Substitutions in a helical minibinder against gluconokinase

The target was a gluconokinase from Hyphomonadaceae, an enzyme that phosphorylates gluconate; the sequence used may represent one domain of the protein. The site was formed mostly by helices, with contributions from a strand and neighbouring loops, and it mixed nonpolar patches with charged side chains.

Target sequence: MRDLVIVMGVAGSGKTTVGAGLAEAAGWPFVEADAFHPEANREKMASGTPLTDEDRTGWIGAITAHVAQSQAPRMVLACSALTRFVQESLLRDSGRVCRFVWLDVPAVDLRTRMASRAGHFMPVSLLESQLAALDVPDDAVRMDATRPVSELVQMLQEALPAPDPA

Starting binder, 74 residues: SEEEIREVKRQMDEVYWKMFDAQKGNALFLYRESKGGGGVTQEEIEEYERNKAIYDELQAEYEKLDARYQELLA

A model of the two together, with the target as the first chain:
Amino acid sequence: MRDLVIVMGVAGSGKTTVGAGLAEAAGWPFVEADAFHPEANREKMASGTPLTDEDRTGWIGAITAHVAQSQAPRMVLACSALTRFVQESLLRDSGRVCRFVWLDVPAVDLRTRMASRAGHFMPVSLLESQLAALDVPDDAVRMDATRPVSELVQMLQEALPAPDPA
Amino acid sequence: SEEEIREVKRQMDEVYWKMFDAQKGNALFLYRESKGGGGVTQEEIEEYERNKAIYDELQAEYEKLDARYQELLA
């Protein structure tokens, strides 16, 4: 069965860096979920307004349509995937076995990263709403995302089952 | 005015997606750097530094626009 490794967490947790690194280390396709937002969602995000589940429906549809174009045994998706709605939509619609990886960063460290301006892309007002919305799947692989990215990628390669042979 | 609000929001959207574009190439650099042992070239370091400078300037611009936007909504 083909799988989809979903690197999840709040803004500033390192999802894109860890996800891209994991994909590179093993030679798997990498998908950045934020690239698939429709324009209306982009406008809300840019103004600091939280997205609703209705806003996310078109976004998830675009992601899963893109995923469906690939025959790769494993794909890696960087996606916040904070709520059950998003998680269940990916499970239902991706056509793949979904494996959630949660990048766990203490809130104080996230706020420090944002205050530095050097490492963060998300408006501050959205961070607090993301922390409040975060509902980690019971079966997610938890990663202490205060560790170096290379260490997290190695740990993930060891923790994740081997994908089915092509 | 509604016209001013729309214009500021349009500018914020433009800056936000430029920030996204400036950041999207840096993920692999940060992963490779975390491995140590000279996993990045001088050219990659310079590209990362250029993209970070662009991002920081855009972030400062975004914060000014956000402040103006909040003022107009009050």

All the structures and outcomes described here were computational predictions, and none was measured at the bench.

In the starting model, binder helix 1 supplied most of the interface. Its D13, Y16 and W17 lay against the target helix bearing R42, E43 and A46. Farther along, binder A27, L28 and Y31 followed the target helix running through T16 to E24, with Y31 and S34 also reaching the region around target S150. From helix 2, binder Y55 and Y62 met the target loop containing F121 and P123. Each round made a substitution in the baseline, meaning the best design up to that point, and was judged against it.

Round 1. K9Y had a negative predicted effect. Binder K9 sat on helix 1 at the edge of the interface, only grazing target E43 and S47, and with tyrosine there the binder could not be placed reliably. A flexible, positive side chain may suit the neighbourhood of an acidic residue better than a rigid ring does, although such faint contacts offered little explanation. The starting design remained the baseline.

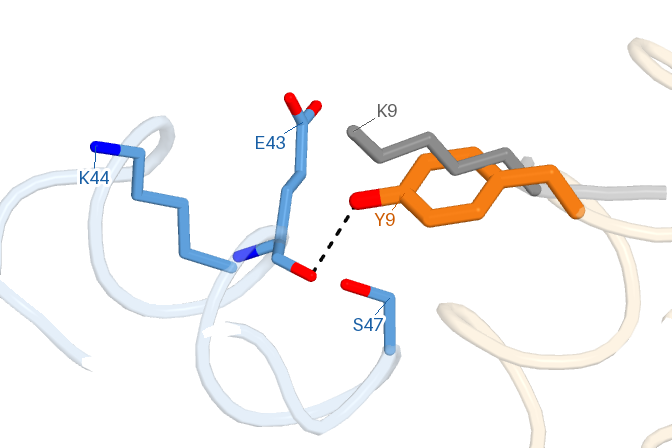
Binder substitution K9Y is shown near target E43, K44 and S47, with the old side chain in gray, the new one in orange and the target residues in blue. The close-ups each come from a single predicted structure, whose polar contacts are dashed; the text goes by what most predictions agree on, which may be fewer bonds.

Round 2. For A27M, the predicted effect was negative. Binder A27, on helix 1, had rested its methyl group against target T16, whereas the methionine variant gave no dependable model of the complex. Alanine often occupies places where helices approach closely, so the longer side chain probably lacked room. Alanine was kept.

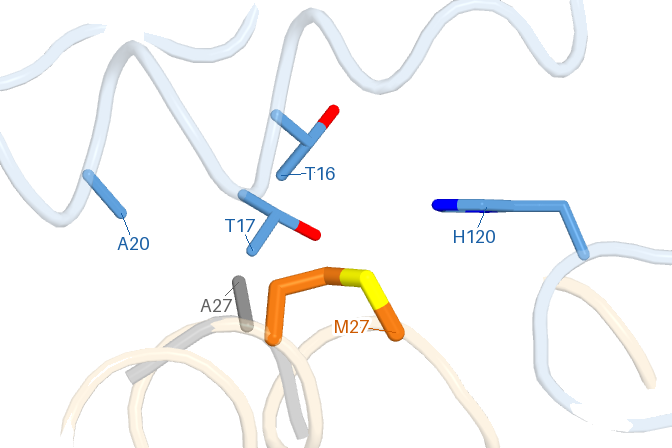
The binder's A27M substitution is shown with target T16, T17, A20 and H120.

Round 3. Y55M was neutral in its predicted effect. On helix 2, binder Y55 had leaned against target F121 and hydrogen-bonded to its backbone; methionine gave up these interactions and merely brushed target H120. Elsewhere, binder A27 picked up target T17, and binder Y31 exchanged contact with target S150 for target E24. Either the tyrosine contributed little overall or these shifts made up for its loss. The baseline did not change.

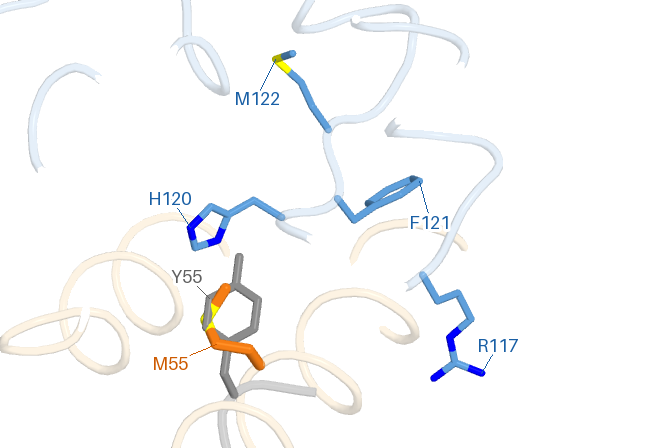
Y55M in the binder is drawn beside target R117, H120, F121 and M122.

Round 4. The predicted effect of Y31F was negative. Binder Y31 lay on helix 1 against a patch made of target G21, V149, S150 and V153. Phenylalanine preserved the ring and removed only the hydroxyl, yet the binder's position became uncertain. This suggested that the hydroxyl mattered, perhaps by giving the ring a polar tip at the border of the patch, although no hydrogen bond was identified for it. Tyrosine stayed.

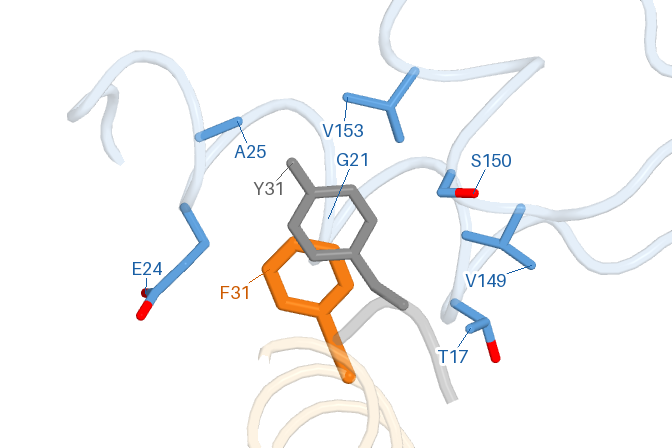
Binder Y31F appears among target residues including G21, E24, V149, S150 and V153.

Round 5. E63W left the prediction essentially unchanged. Binder E63, on helix 2, had been only marginally in contact with target R117. The tryptophan skimmed target M114 and the stretch from H120 to P123 without settling against any of them, which may be why its large nonpolar surface brought no benefit. Binder A27 gained contact with target T17, while binder Y31 and K35 lost theirs with target S150. The substitution was not carried forward.

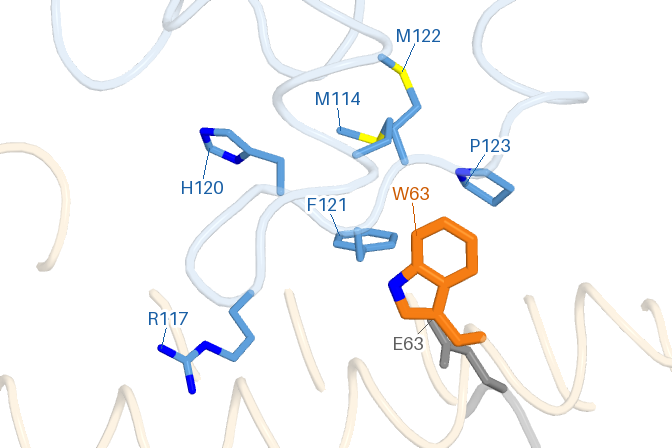
The close-up shows binder E63W with target M114, R117 and H120 through P123.

Round 6. With L30V, the predicted effect was neutral. The leucine on binder helix 1 had scarcely reached target T17, and valine sat more firmly against it. Binder K9 also gained contact with target S47, binder A27 met target T17, and binder W17 formed a hydrogen bond to the backbone of target R42, while binder K35 parted from target S150. The added contacts did not amount to a better design, and leucine was retained.

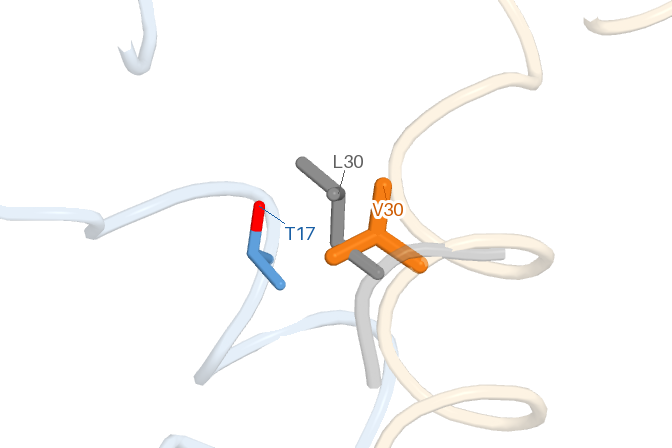
Binder L30V is shown next to target T17.

Round 7. S34N produced a negative predicted effect. Binder S34, late in helix 1, had fitted closely against target S150, with hydrogen bonding that involved the backbones of both residues. The asparagine variant had no trustworthy placement on the target. Asparagine can also form hydrogen bonds, but its longer reach probably did not suit so short a gap. The baseline kept its serine.

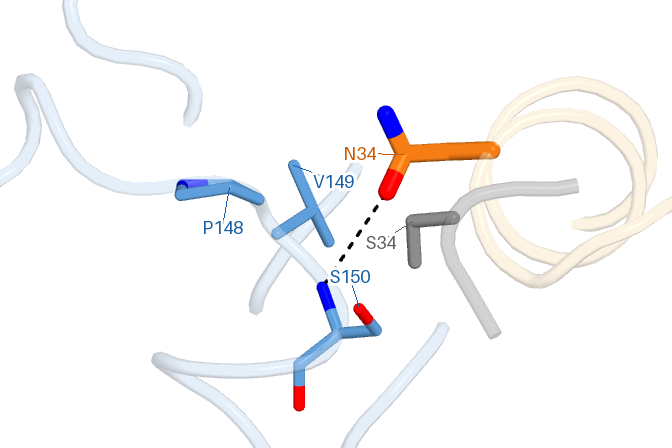
S34N on the binder is shown alongside target P148, V149 and S150.

Round 8. Y55E had a positive predicted effect. The glutamate on binder helix 2 gave up the tyrosine's packing and backbone hydrogen bond with target F121 and made no persistent contact of its own. Elsewhere, binder W17 gained a hydrogen bond to the backbone of target R42, but that had also appeared with the neutral L30V, so the contacts did not readily explain the gain. Since methionine at position 55 had been neutral, removing the ring was apparently not sufficient either. A carboxylate may have been more comfortable in solvent, or favorably placed in the general vicinity of target R117. Y55E became the baseline.

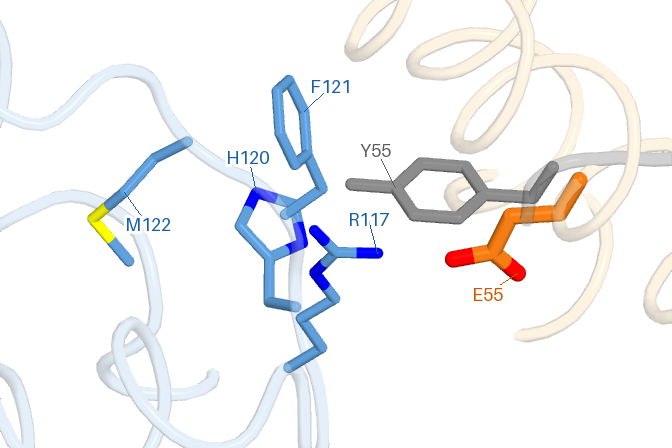
Binder Y55E is pictured with target R117, H120, F121 and M122.

Round 9. For F20K, the predicted effect was positive. Binder F20, in the middle of helix 1, had lain against target D34, while the lysine found no stable partner in this model. Binder K24 now met target T16, and binder Q59 hydrogen-bonded to the backbone of target G119. A phenyl ring is a poor companion for a carboxylate, which prefers water or polar groups, so the benefit may have come from relieving that mismatch. The baseline now carried F20K/Y55E.

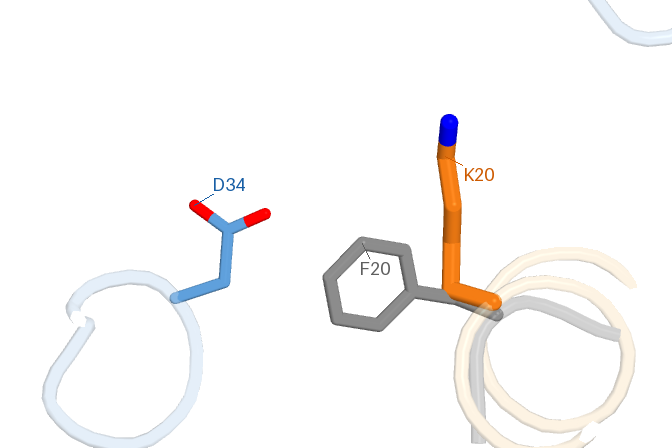
The binder's F20K substitution is drawn with target D34.

Round 10. Y31K had a strongly negative predicted effect. Binder Y31 had bridged target G21 on one helix and target V149, S150 and V153 on another, and with lysine no reliable arrangement of the complex emerged. Glycine and valines offer a largely nonpolar bed for a ring, which a slender, charged side chain would probably fill poorly. Together with Y31F, this pointed to a preference for the whole tyrosine, ring and hydroxyl alike. Y31 was retained.

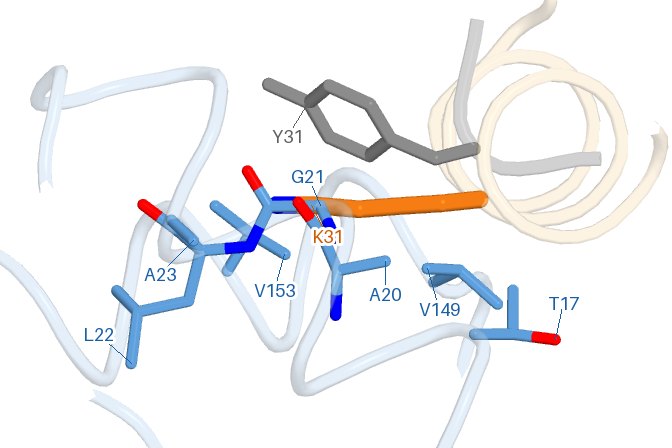
Binder Y31K, with the variant superimposed on the earlier design's pose, is shown near target residues including A20, G21, V149 and V153.

Round 11. The predicted effect of W17Q was large and negative. In the baseline, W17 on binder helix 1 lay against target R42 and M45 and hydrogen-bonded to the R42 backbone. The glutamine variant could not be positioned with confidence. Glutamine can donate a hydrogen bond, but it lacks the broad indole face that covers methionine and the aliphatic part of arginine, and that was the likely loss. The tryptophan stayed.

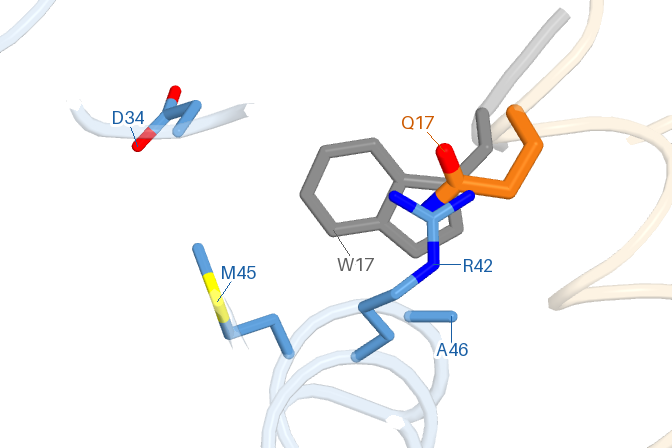
Binder W17Q is shown with target D34, R42, M45 and A46, the variant being overlaid on the earlier design's pose.

Round 12. D13N gave a positive predicted effect. Binder D13, on helix 1, had made only glancing contact with target R42, E43 and A46, and in the starting model its charge had sat close to the like charge of target E43. Asparagine settled against target E43 and A46 and hydrogen-bonded to target E39, although binder Q59 lost its bond to the target G119 backbone. The amide plausibly removed repulsion and supplied a donor with almost no change in size. D13N/F20K/Y55E became the baseline.

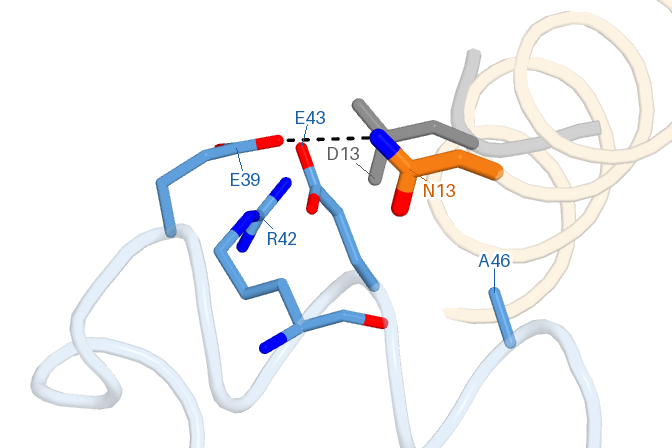
D13N in the binder is shown facing target E39, R42, E43 and A46.

Round 13. With Y62E, the predicted effect was strongly negative. From helix 2, binder Y62 had contacted target A46, F121 and P123 and hydrogen-bonded to the A46 backbone, thereby spanning a target helix and loop. Glutamate held no lasting contact. Binder Q59 also came away from target F121, and the salt bridge that binder E63 made with target R117 in this baseline disappeared. The tyrosine appeared to anchor this part of helix 2 on a surface too nonpolar for a carboxylate, and it was kept.

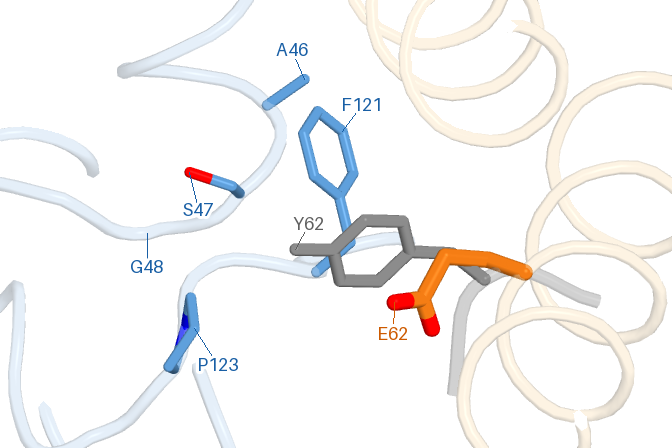
Binder Y62E is drawn among target A46, S47, G48, F121 and P123.

Round 14. M19I made no appreciable difference to the prediction. Methionine and isoleucine at this position on binder helix 1 both rested against target F121, and no other contacts changed. The target ring seemed content with either medium-sized hydrophobic partner, branched or unbranched. Methionine remained in the baseline.

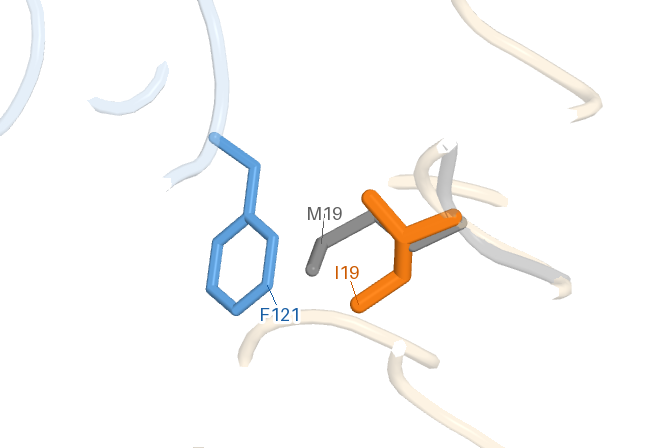
The close-up shows binder M19I beside target F121.

Round 15. M12W had a large negative predicted effect. Binder M12, on helix 1, had only brushed target A46 and S47. Tryptophan added a hydrogen bond to the target A46 backbone, and binder Q23 gained contact with target F121. However, binder Y62 lost target P123, and binder E63 lost its salt bridge to target R117. The bulky indole may have won its local bond at the cost of shifting helix 2 against the target. The baseline was unchanged.

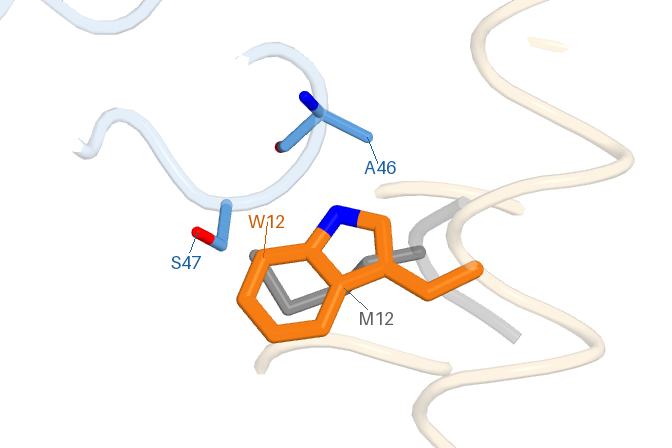
M12W on the binder is shown with target A46 and S47.

Round 16. For Y16L, the predicted effect was negative. Binder Y16 had stretched from helix 1 across target M45, A46 and P123, whereas leucine contacted F121 and P123 in the target loop. Binder N13 lost its interactions with target E39 and E43, and binder W17 lost its bond to the target R42 backbone. Target D34 gained a contact from binder W17 and a salt bridge from binder K20, but these did not compensate. The longer aromatic side chain probably helped seat its neighbours against the target helix. Y16 was kept.

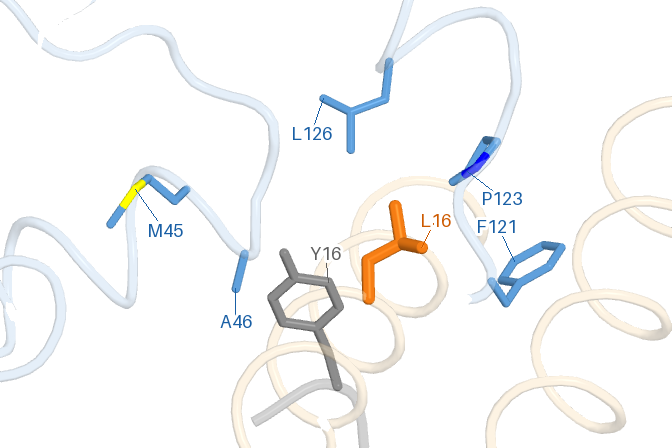
Binder Y16L appears with target M45, A46, F121, P123 and L126.

Round 17. K20L was neutral in its predicted effect. In the current baseline, K20 on binder helix 1 hydrogen-bonded to the backbone of target F121. Leucine only grazed that residue, and binder K24 lost its packing against target D34. Because an uncharged side chain did about as well as lysine, the gain in round 9 probably owed more to removing phenylalanine than to adding a charge, and the trouble may have been the ring's bulk or shape more than its hydrophobicity. Lysine stayed.

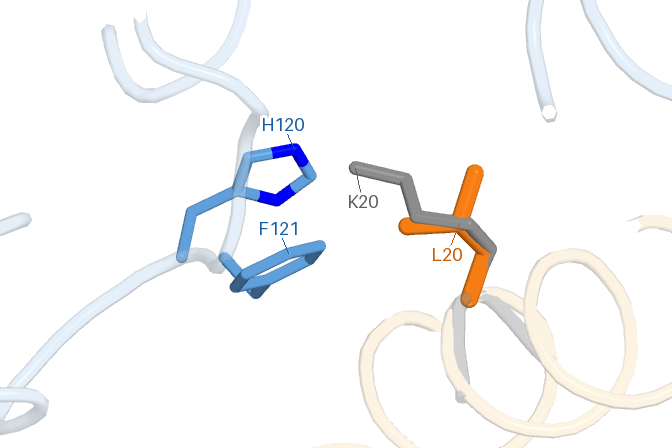
The binder's K20L substitution is pictured near target H120 and F121.

Round 18. The predicted effect of N13Y was negative. Binder N13 had hydrogen-bonded to target E39 and lain against target E43 and A46. Tyrosine preserved those interactions, added a hydrogen bond to target R42 and spread over target E39 and R42. On the other helix, though, binder E63 lost its salt bridge with target R117. As with M12W, a large ring in this part of helix 1 may have improved the local fit while disturbing the binder's overall seating. Asparagine was retained.

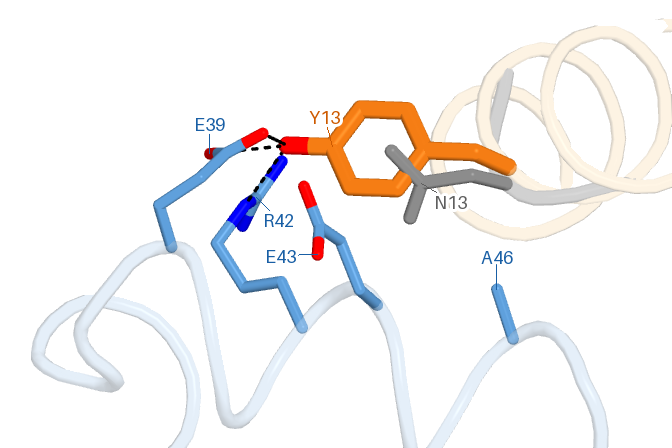
Binder N13Y is shown with target E39, R42, E43 and A46.

The best design overall was D13N/F20K/Y55E. It was predicted to be far better than the starting binder, and its interface was modelled with confidence.

Final sequence: SEEEIREVKRQMNEVYWKMKDAQKGNALFLYRESKGGGGVTQEEIEEYERNKAIEDELQAEYEKLDARYQELLA

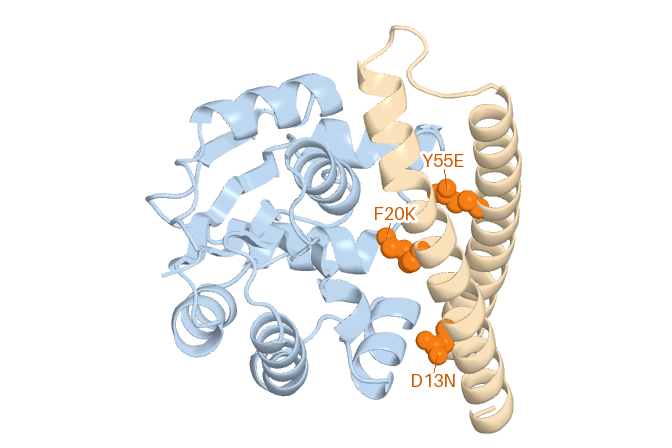
The whole final complex is shown with the target in pale blue, the binder in pale orange and the side chains that differ from the start as orange spheres.

Taken together, the predictions favored a binder built around aromatic anchors: Y16 and W17 against the target helix from R42 to A46, Y62 between target A46 and the F121 and P123 loop, and Y31 on the patch around target G21, V149 and V153. Every replacement tried at these positions was unfavorable, most severely the polar or charged ones. Where the chains approached closely, small binder residues were preferred, with A27 against target T16 and T17 and S34 hydrogen-bonding to target S150. Binder position 19 accepted either methionine or isoleucine against target F121.

Around these anchors, the predictions favored a compact, neutral hydrogen-bond donor at binder position 13 near target E39 and E43, a nonaromatic residue such as lysine or leucine at 20, and glutamate at 55. Salt bridges from binder K24 to target E32 and D34, binder R32 to target E24 and binder E63 to target R117 completed the final model, although their individual worth in that design was not isolated. The choices to avoid were an acid at binder position 13, aromatic rings at 9, 12, 13 or 20, and longer side chains at 27 or 34. Extra local contacts were a poor guide to the predicted outcome when they came with losses elsewhere in the interface.